Scientist: The target is Immunity protein 51 from Pseudomonas: MFLEITGFLADDSEDSSIKFELDVQPEFEKAVMDILGWENLAAECDGELLLTDEQVRKISSAINEQLPMTLDMFIGVRG

The starting binder is a nanobody, numbered sequentially along its chain: QVQLVESGGGLVQPGRSLRLSCAASGYELRKLDSAWYRQAPGKQRELVASIYRFGGISYADSVKGRFTISRDNGKNTVYLQMNSLKPEDTAVYYCNVNRGIYWGQGTQVTVSS

Folding the sequences together gives this model.
Amino acid sequence: MFLEITGFLADDSEDSSIKFELDVQPEFEKAVMDILGWENLAAECDGELLLTDEQVRKISSAINEQLPMTLDMFIGVRG
Amino acid sequence: QVQLVESGGGLVQPGRSLRLSCAASGYELRKLDSAWYRQAPGKQRELVASIYRFGGISYADSVKGRFTISRDNGKNTVYLQMNSLKPEDTAVYYCNVNRGIYWGQGTQVTVSS
């Protein structure tokens, strides 16, 4: 199991395709889990969270990646 | 920003039914996870049922077979159908959207003979 970040168009309900996709590498997993307040991956493996702008900024900093701020950004558990 | 309004609570006798509604504005519920929680006096809030953005559904063991969560995307509303109500179901019921981010004000359900 691992964390995946996905991005979708914020205001276009016709286009539901993924516009951004990133797997959180293992070395960053704990930092991201701490930002979300998640204790273990199995507890969160159903569903997805729409990240707030603050969460996107914190996660972007923690994983050293530029995350797009113009998309609806989700995080969920895969695998 | 998502605004949530719950309704449908009340006082009922054991064995009866109620249907709770949570009408949302500000975002399409079909794109978000939704859930019902409840809190009895002096107890911690507990998860009752979830409906996920991709369609999955889960229930607490104490309500399986009696409660049904559903979503009407056209009305942007999530429902909790509560059948075979018991006194231990007495609580304030809260609608939650986006995994803890948005909460309604709650609706009281009282099951008493």

Colleague: All structures and binding effects here are computed estimates that would need confirming by experiment.

Scientist: In the first trial, what happens to binding when the binder carries threonine in place of Asp33 and glutamine in place of Arg99?

Colleague: It is predicted to deteriorate sharply, and no reliable bound structure emerges. Asp33, in CDR1, hydrogen-bonds to the backbone of target Glu48, while Arg99, in CDR3, forms a salt bridge with target Glu44. Neutral glutamine cannot supply that bridge and threonine may not reach the backbone, so either could be responsible.

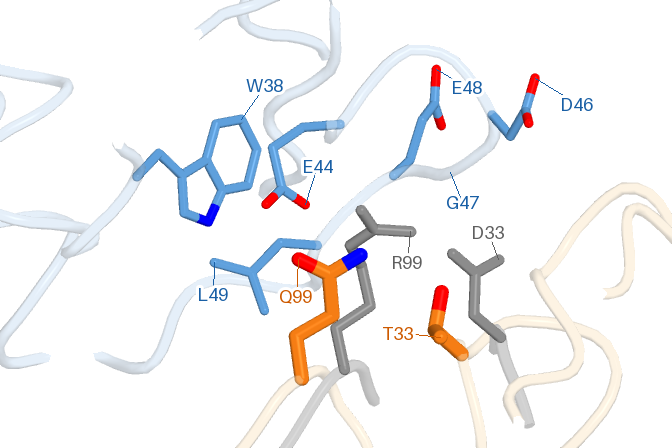
Thr33 and Gln99 near target Glu44, Gly47 and Glu48, with old side chains gray, new ones orange and target residues blue. Only one of the repeated predictions is pictured each time, with dashes for its possible hydrogen bonds; the description keeps to bonds found in a majority of the models.

Scientist: Where does lysine in place of Tyr27, with asparagine in place of Asp33, stand relative to the running best?

Colleague: Far behind in the predictions, with no dependable placement on the target. Tyr27, in CDR1, lies against target Leu50 and hydrogen-bonds to target Asp72. Lysine gives up that ring, while asparagine keeps aspartate's shape but drops its charge.

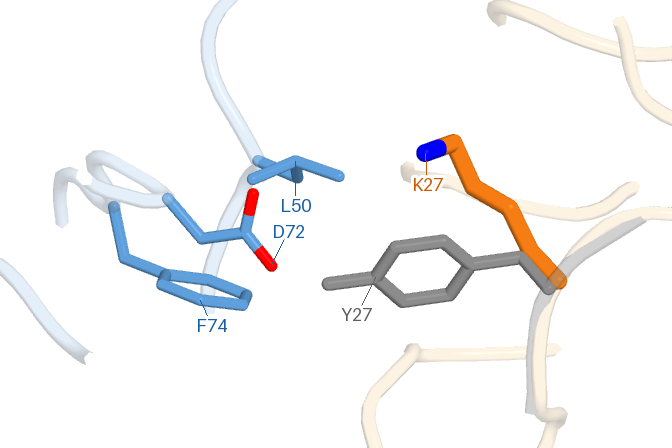
Lys27 near target Leu50, Asp72 and Phe74, laid onto the earlier design's pose.

Scientist: Will arginine in place of Asp33 and tyrosine in place of Arg99 let the binder engage more strongly?

Colleague: No, it is expected to bind far less strongly, and its position is uncertain. Tyrosine cannot form the salt bridge to target Glu44, and arginine may be too long for the spot against target Gly47.

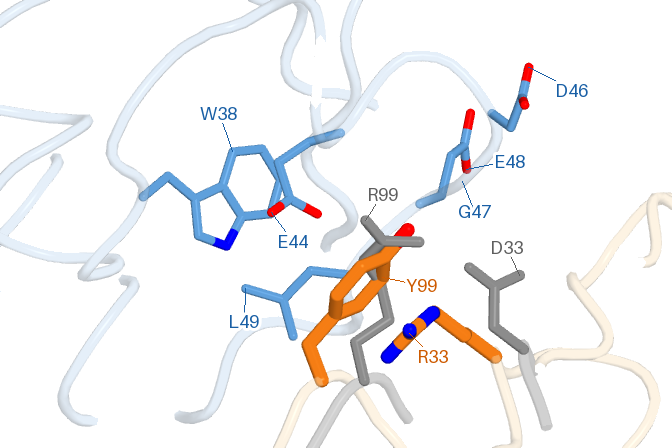
Arg33 and Tyr99 near target Glu44, Asp46, Gly47 and Glu48.

Scientist: Do serine in place of Leu32 and glutamine in place of Phe54 leave binding intact?

Colleague: No, predicted binding is severely impaired, and no convincing complex forms. Leu32, in CDR1, touches target Leu50, and Phe54, in CDR2, rests on target Glu48. Making both polar plausibly removes useful nonpolar packing.

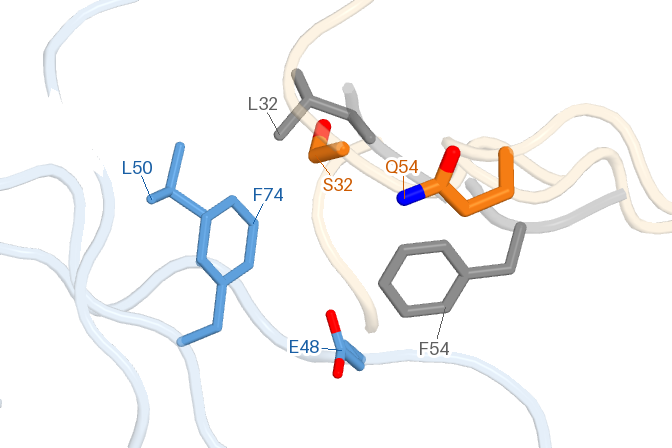
Ser32 and Gln54 near target Glu48, Leu50 and Phe74.

Scientist: Is tryptophan in place of Leu32, with methionine in place of Phe54, a favorable change?

Colleague: No, it is computed to be highly unfavorable, again without a trustworthy pose. Both residues stay hydrophobic, so shape may matter too: tryptophan could crowd target Leu50, and methionine offers target Glu48 no flat ring.

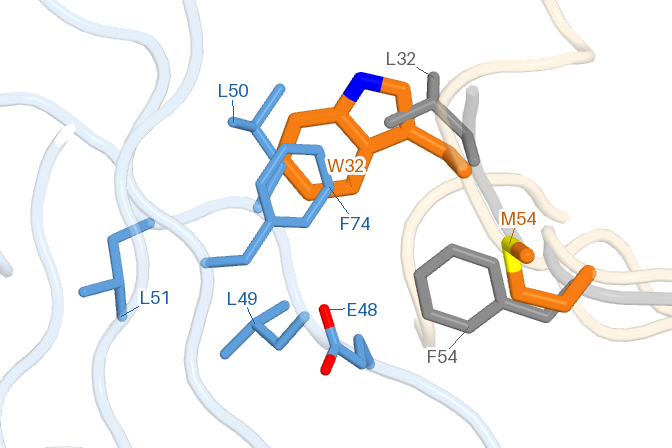
Trp32 and Met54 near target Glu48, Leu50 and Phe74, laid onto the earlier design's pose.

Scientist: What happens with arginine in place of Asp33 and phenylalanine in place of Tyr52?

Colleague: Binding probably deteriorates a great deal, and the binder finds no clear position. Tyr52, in CDR2, lies over target Asp46 and Gly47. Phenylalanine keeps that ring, so I suspect the more drastic mutation at 33.

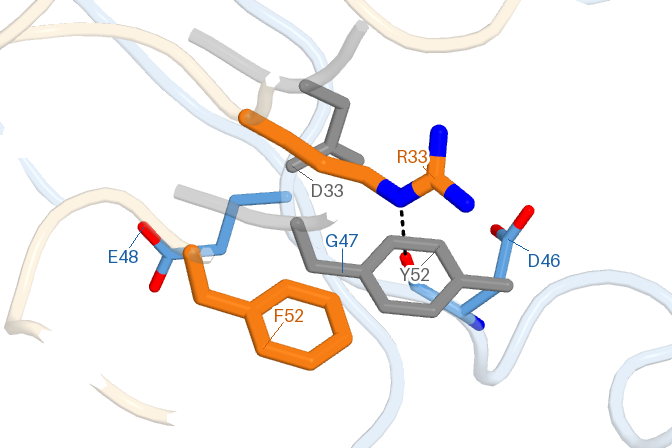
Arg33 and Phe52 near target Asp46, Gly47 and Glu48.

Scientist: Where does lysine in place of Glu28, with threonine in place of Ile101, stand?

Colleague: Ahead in predicted binding, so it becomes the running best and both mutations carry forward. Glu28, in CDR1, had no lasting contact. Lys28 settles against target Asp11 and Asp12, with a backbone hydrogen bond to Asp11. The binder's Tyr27 and Lys31 also reach Asp11, and Lys31 bonds to the backbone of target Ser13.

Turning a negative charge positive plausibly suits this acidic loop. Position 101, in CDR3, only grazes target Leu49 either way, although this trial cannot separate the two mutations.

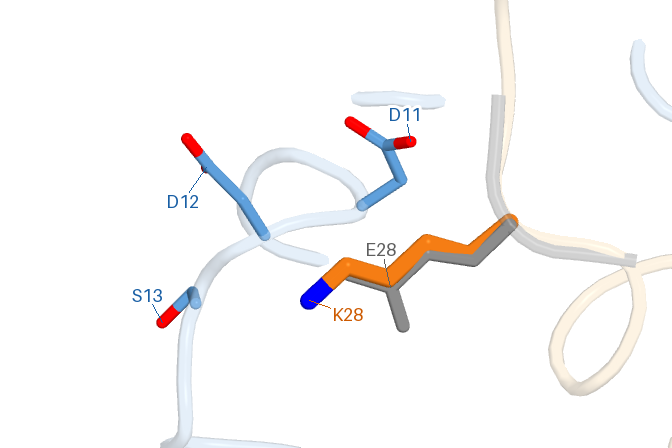
Lys28 near target Asp11, Asp12 and Ser13.

Scientist: On that design, will proline in place of Leu32 and glutamate in place of Tyr52 strengthen binding?

Colleague: No, it is modelled as far weaker, with no credible bound arrangement. Leu32 touches target Leu50 and Phe74 in the running best, and proline could distort its loop. Glutamate brings a negative charge to where the ring met target Asp46.

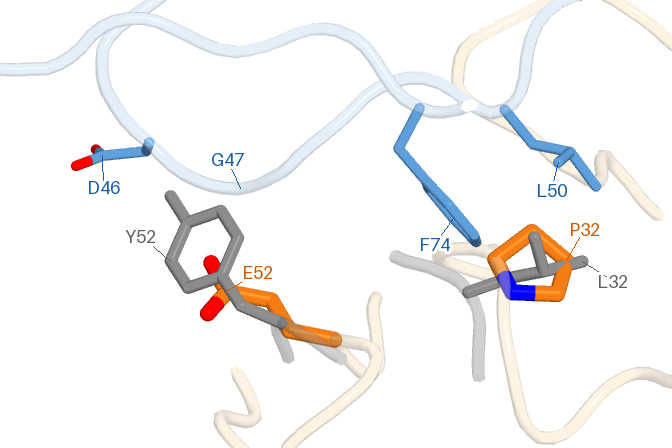
Pro32 and Glu52 near target Asp46, Gly47, Leu50 and Phe74.

Scientist: Do lysine in place of Tyr27 and phenylalanine in place of Arg53 leave binding intact?

Colleague: No, the predicted loss is large and the pose unresolved. Arg53, in CDR2, lies against target Glu48 and Phe74. Phenylalanine removes a positive charge beside that glutamate, while lysine removes the ring spanning target Asp11, Leu50 and Asp72.

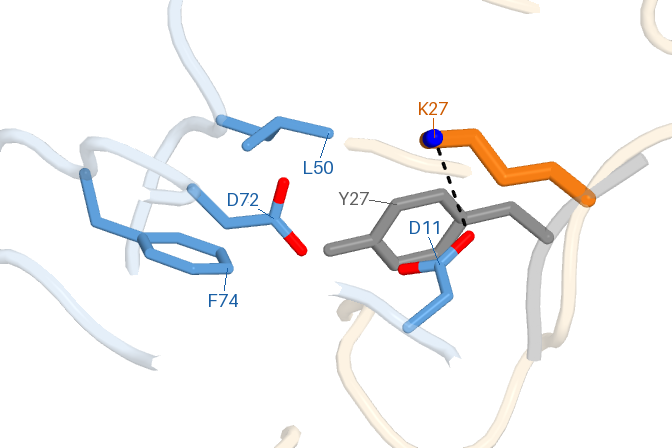
Lys27 near target Asp11, Leu50, Asp72 and Phe74.

Scientist: Is leucine in place of Tyr27, with lysine in place of Tyr52, favorable?

Colleague: No, it is predicted to be unfavorable. Lys52 keeps the contacts with target Asp46 and Gly47 and adds a salt bridge to Asp46, and the binder's Lys31 gains one to target Asp72. But Leu27 holds no stable contact, and the binder's Lys28 and Lys31 no longer rest on target Asp11. The new bridges apparently do not make up for that.

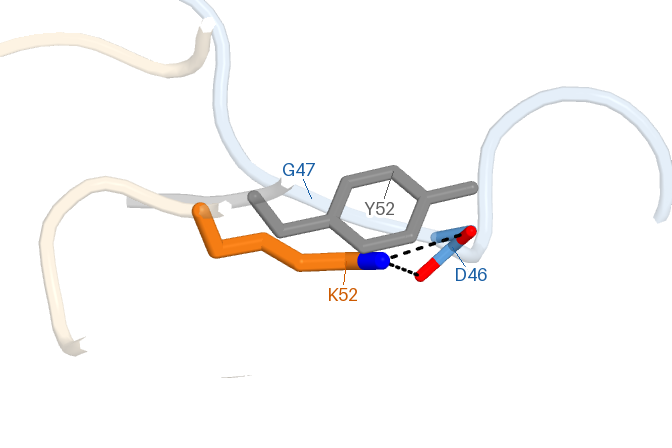
Lys52 near target Asp46 and Gly47.

Scientist: What happens with tyrosine in place of Asp33 and glutamate in place of Arg99?

Colleague: Binding is expected to fall steeply, and no reliable complex appears. Glutamate would face target Glu44 with a like charge where arginine formed a salt bridge. Tyrosine puts a bulky ring where aspartate met the backbone of target Glu48.

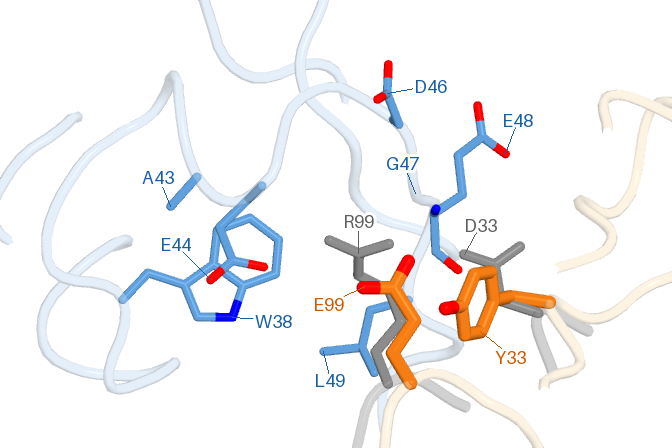
Tyr33 and Glu99 near target Glu44, Gly47, Glu48 and Leu49.

Scientist: Where does tryptophan in place of Asp33, with lysine in place of Arg53, stand?

Colleague: Far behind the running best as modelled, without a settled pose. Lysine preserves the charge near target Glu48, though it may cover target Phe74 less well. Tryptophan is the bigger departure, and may not fit against target Gly47.

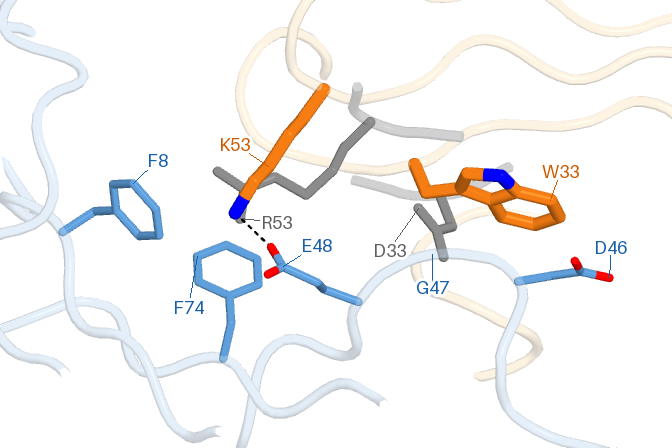
Trp33 and Lys53 near target Phe8, Gly47, Glu48 and Phe74.

Scientist: Will histidine in place of Tyr27 and arginine in place of Tyr52 give stronger engagement?

Colleague: No, far weaker by prediction. His27 still touches target Leu50 but loses Asp11 and Asp72, and Arg52 keeps target Gly47 but loses Asp46. The binder's Lys28 also leaves the acidic loop, despite new bonds from its Arg30 to that loop's backbone and from its Lys31 to target Asp72. Histidine may be too short to stand in for tyrosine.

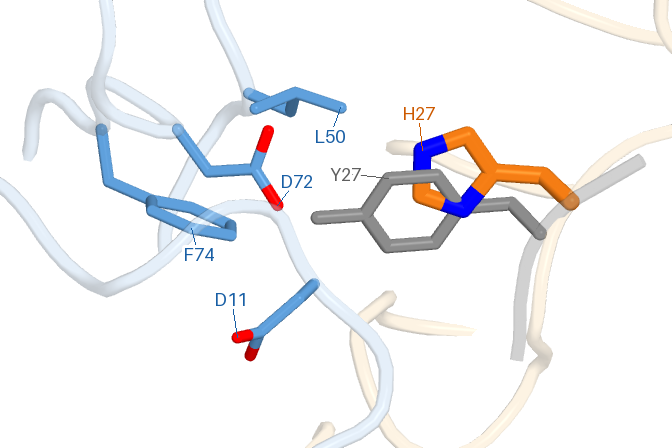
His27 near target Asp11, Leu50, Asp72 and Phe74.

Scientist: Do lysine in place of Tyr27 and histidine in place of Lys31 leave binding intact?

Colleague: No, predicted binding is impaired, even though Lys27 touches target Leu50 and forms salt bridges with Asp11 and Asp72. Lys31, in CDR1, hydrogen-bonded to the backbone of target Ala10, Asp11 and Ser13, whereas His31 merely rests on Asp11. Losing those bonds, or the ring at 27, may outweigh the charge pairing.

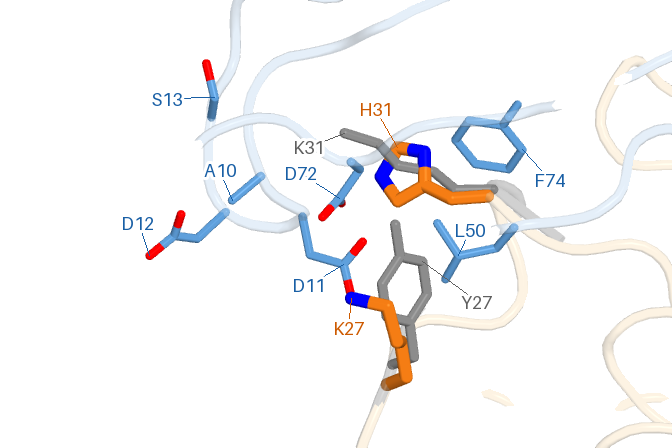
Lys27 and His31 near target Ala10, Asp11, Ser13 and Asp72.

Scientist: Is arginine in place of Lys31, with tyrosine in place of Phe54, favorable?

Colleague: Yes, it is computed to be favorable, and both mutations enter the running best. Arg31 hydrogen-bonds to the backbone of target Leu9 and Ala10, lies against Asp11 and Phe74, and forms a salt bridge with Asp72. Its broad, charged tip seems suited to linking these partners.

Tyr54 rests on target Glu48 as phenylalanine did. Elsewhere, the binder's Arg30 bonds to the backbone of target Asp11 and its Arg53 reaches target Phe8, while its Leu32 leaves Phe74. The contacts point toward Arg31, but neither mutation appears alone.

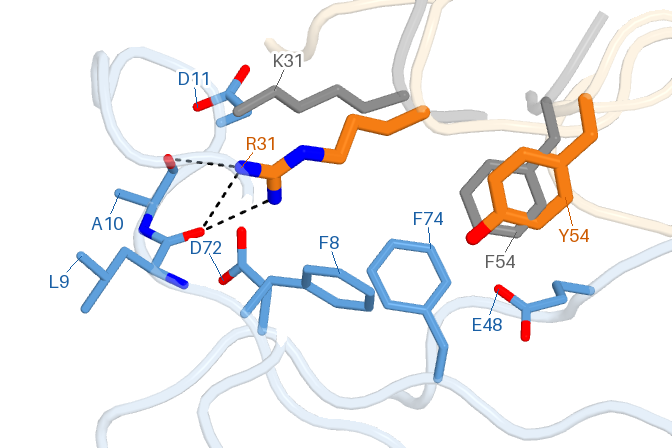
Arg31 and Tyr54 near target Leu9, Ala10, Glu48, Asp72 and Phe74.

Scientist: From there, what happens with tryptophan in place of Leu32 and asparagine in place of Asp33?

Colleague: Binding probably deteriorates badly, and the binder cannot be placed with confidence. These neighbors meet target Leu50 and the backbone of Glu48, a stretch that may demand a close fit. Added bulk at 32 or the lost charge at 33 could upset it.

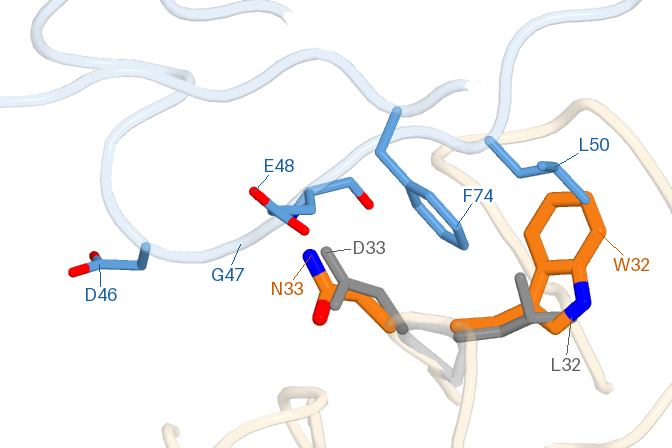
Trp32 and Asn33 near target Gly47, Glu48 and Leu50, laid onto the earlier design's pose.

Scientist: Where does glycine in place of Tyr27, with leucine in place of Asp33, stand?

Colleague: Far behind in the predictions. Gly27 only brushes target Asp11, giving up Leu50 and Asp72. Leu33 keeps no lasting contact, and its side chain cannot hydrogen-bond to target Glu48's backbone. The binder's Tyr52 also loses target Gly47, and its Arg31 loses target Ala10, suggesting the disturbance spreads.

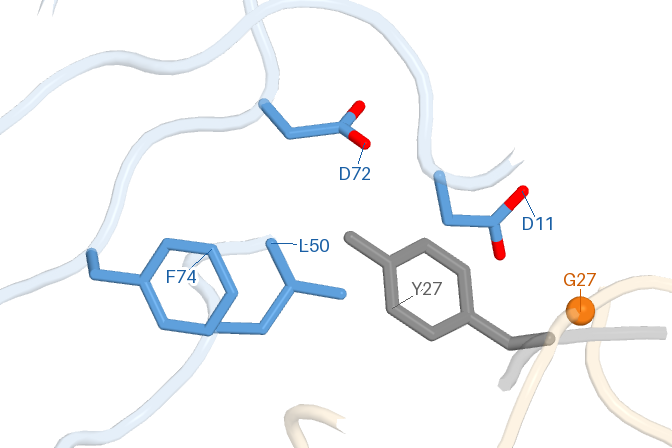
Gly27 near target Asp11, Leu50, Asp72 and Phe74.

Scientist: Will phenylalanine in place of Tyr52 and glutamine in place of Thr101 strengthen engagement?

Colleague: No, it is expected to bind about as strongly, so the running best stays. Phe52 covers target Asp46 and Gly47 as tyrosine did, suggesting the hydroxyl is dispensable. That also points to Arg33 as the trouble in the earlier trial with Phe52. Gln101 remains peripheral, skimming target Leu50 and Thr52.

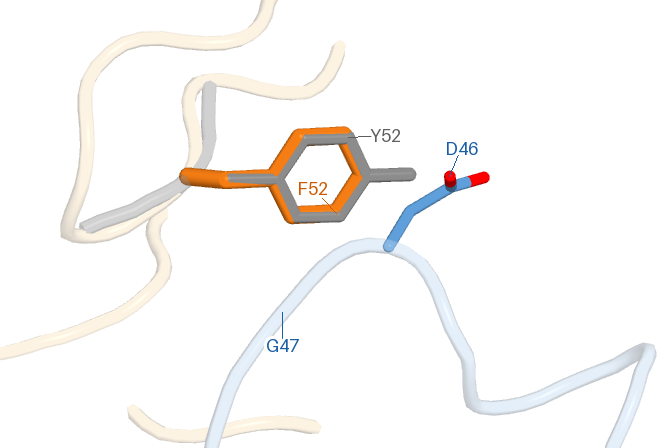
Phe52 near target Asp46 and Gly47.

Scientist: Do valine in place of Tyr27 and phenylalanine in place of Lys28 leave binding intact?

Colleague: No, the modelled loss is large. Val27 makes no consistent contact. Phe28 still touches target Asp11, but loses the backbone hydrogen bond and the contact with Asp12. The binder's Arg30 and Arg31 gain salt bridges to Asp11, which again appear insufficient to compensate.

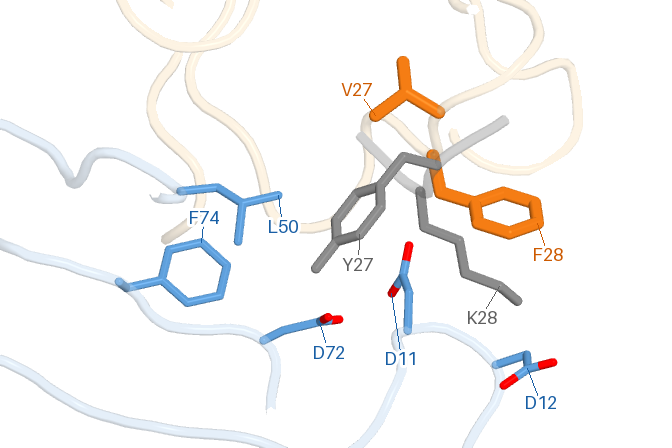
Val27 and Phe28 near target Asp11, Asp12, Leu50 and Asp72.

Scientist: Which design comes out best overall?

Colleague: The one combining Lys28, Arg31, Tyr54 and Thr101. It is predicted to bind far better than the starting nanobody, with a confidently modelled interface: QVQLVESGGGLVQPGRSLRLSCAASGYKLRRLDSAWYRQAPGKQRELVASIYRYGGISYADSVKGRFTISRDNGKNTVYLQMNSLKPEDTAVYYCNVNRGTYWGQGTQVTVSS

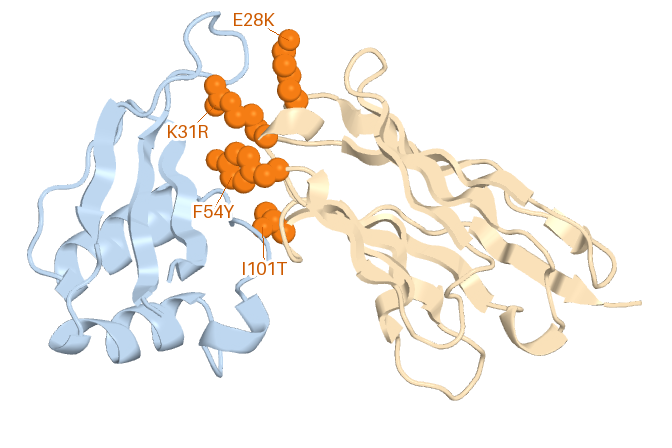
The whole final complex, with the target pale blue, the binder pale orange and side chains that differ from the start as orange spheres.

Scientist: What does this target want from a binder?

Colleague: The predictions favor positive charge placed precisely along its acidic surface: binder Lys28 by target Asp11 and Asp12, Arg31 by Asp72 and the Leu9–Ala10 backbone, Arg53 by Glu48, and Arg99 by Glu44.

They also favor keeping binder Tyr27 across target Leu50 and Asp72, Leu32 against Leu50, and the small, acidic Asp33 at the Glu48 backbone. Binder Asn98 bonds to target Leu50's backbone, but no trial varies it. Tyrosine or phenylalanine appears to suit binder positions 52 and 54, while 101 looks tolerant.

The predictions argue against replacing Tyr27 or Asp33, reshaping Leu32, removing the charge at 53 or 99, or trading the binder's rings for extra salt bridges. Since every trial pairs two mutations, each preference for a single position remains an inference.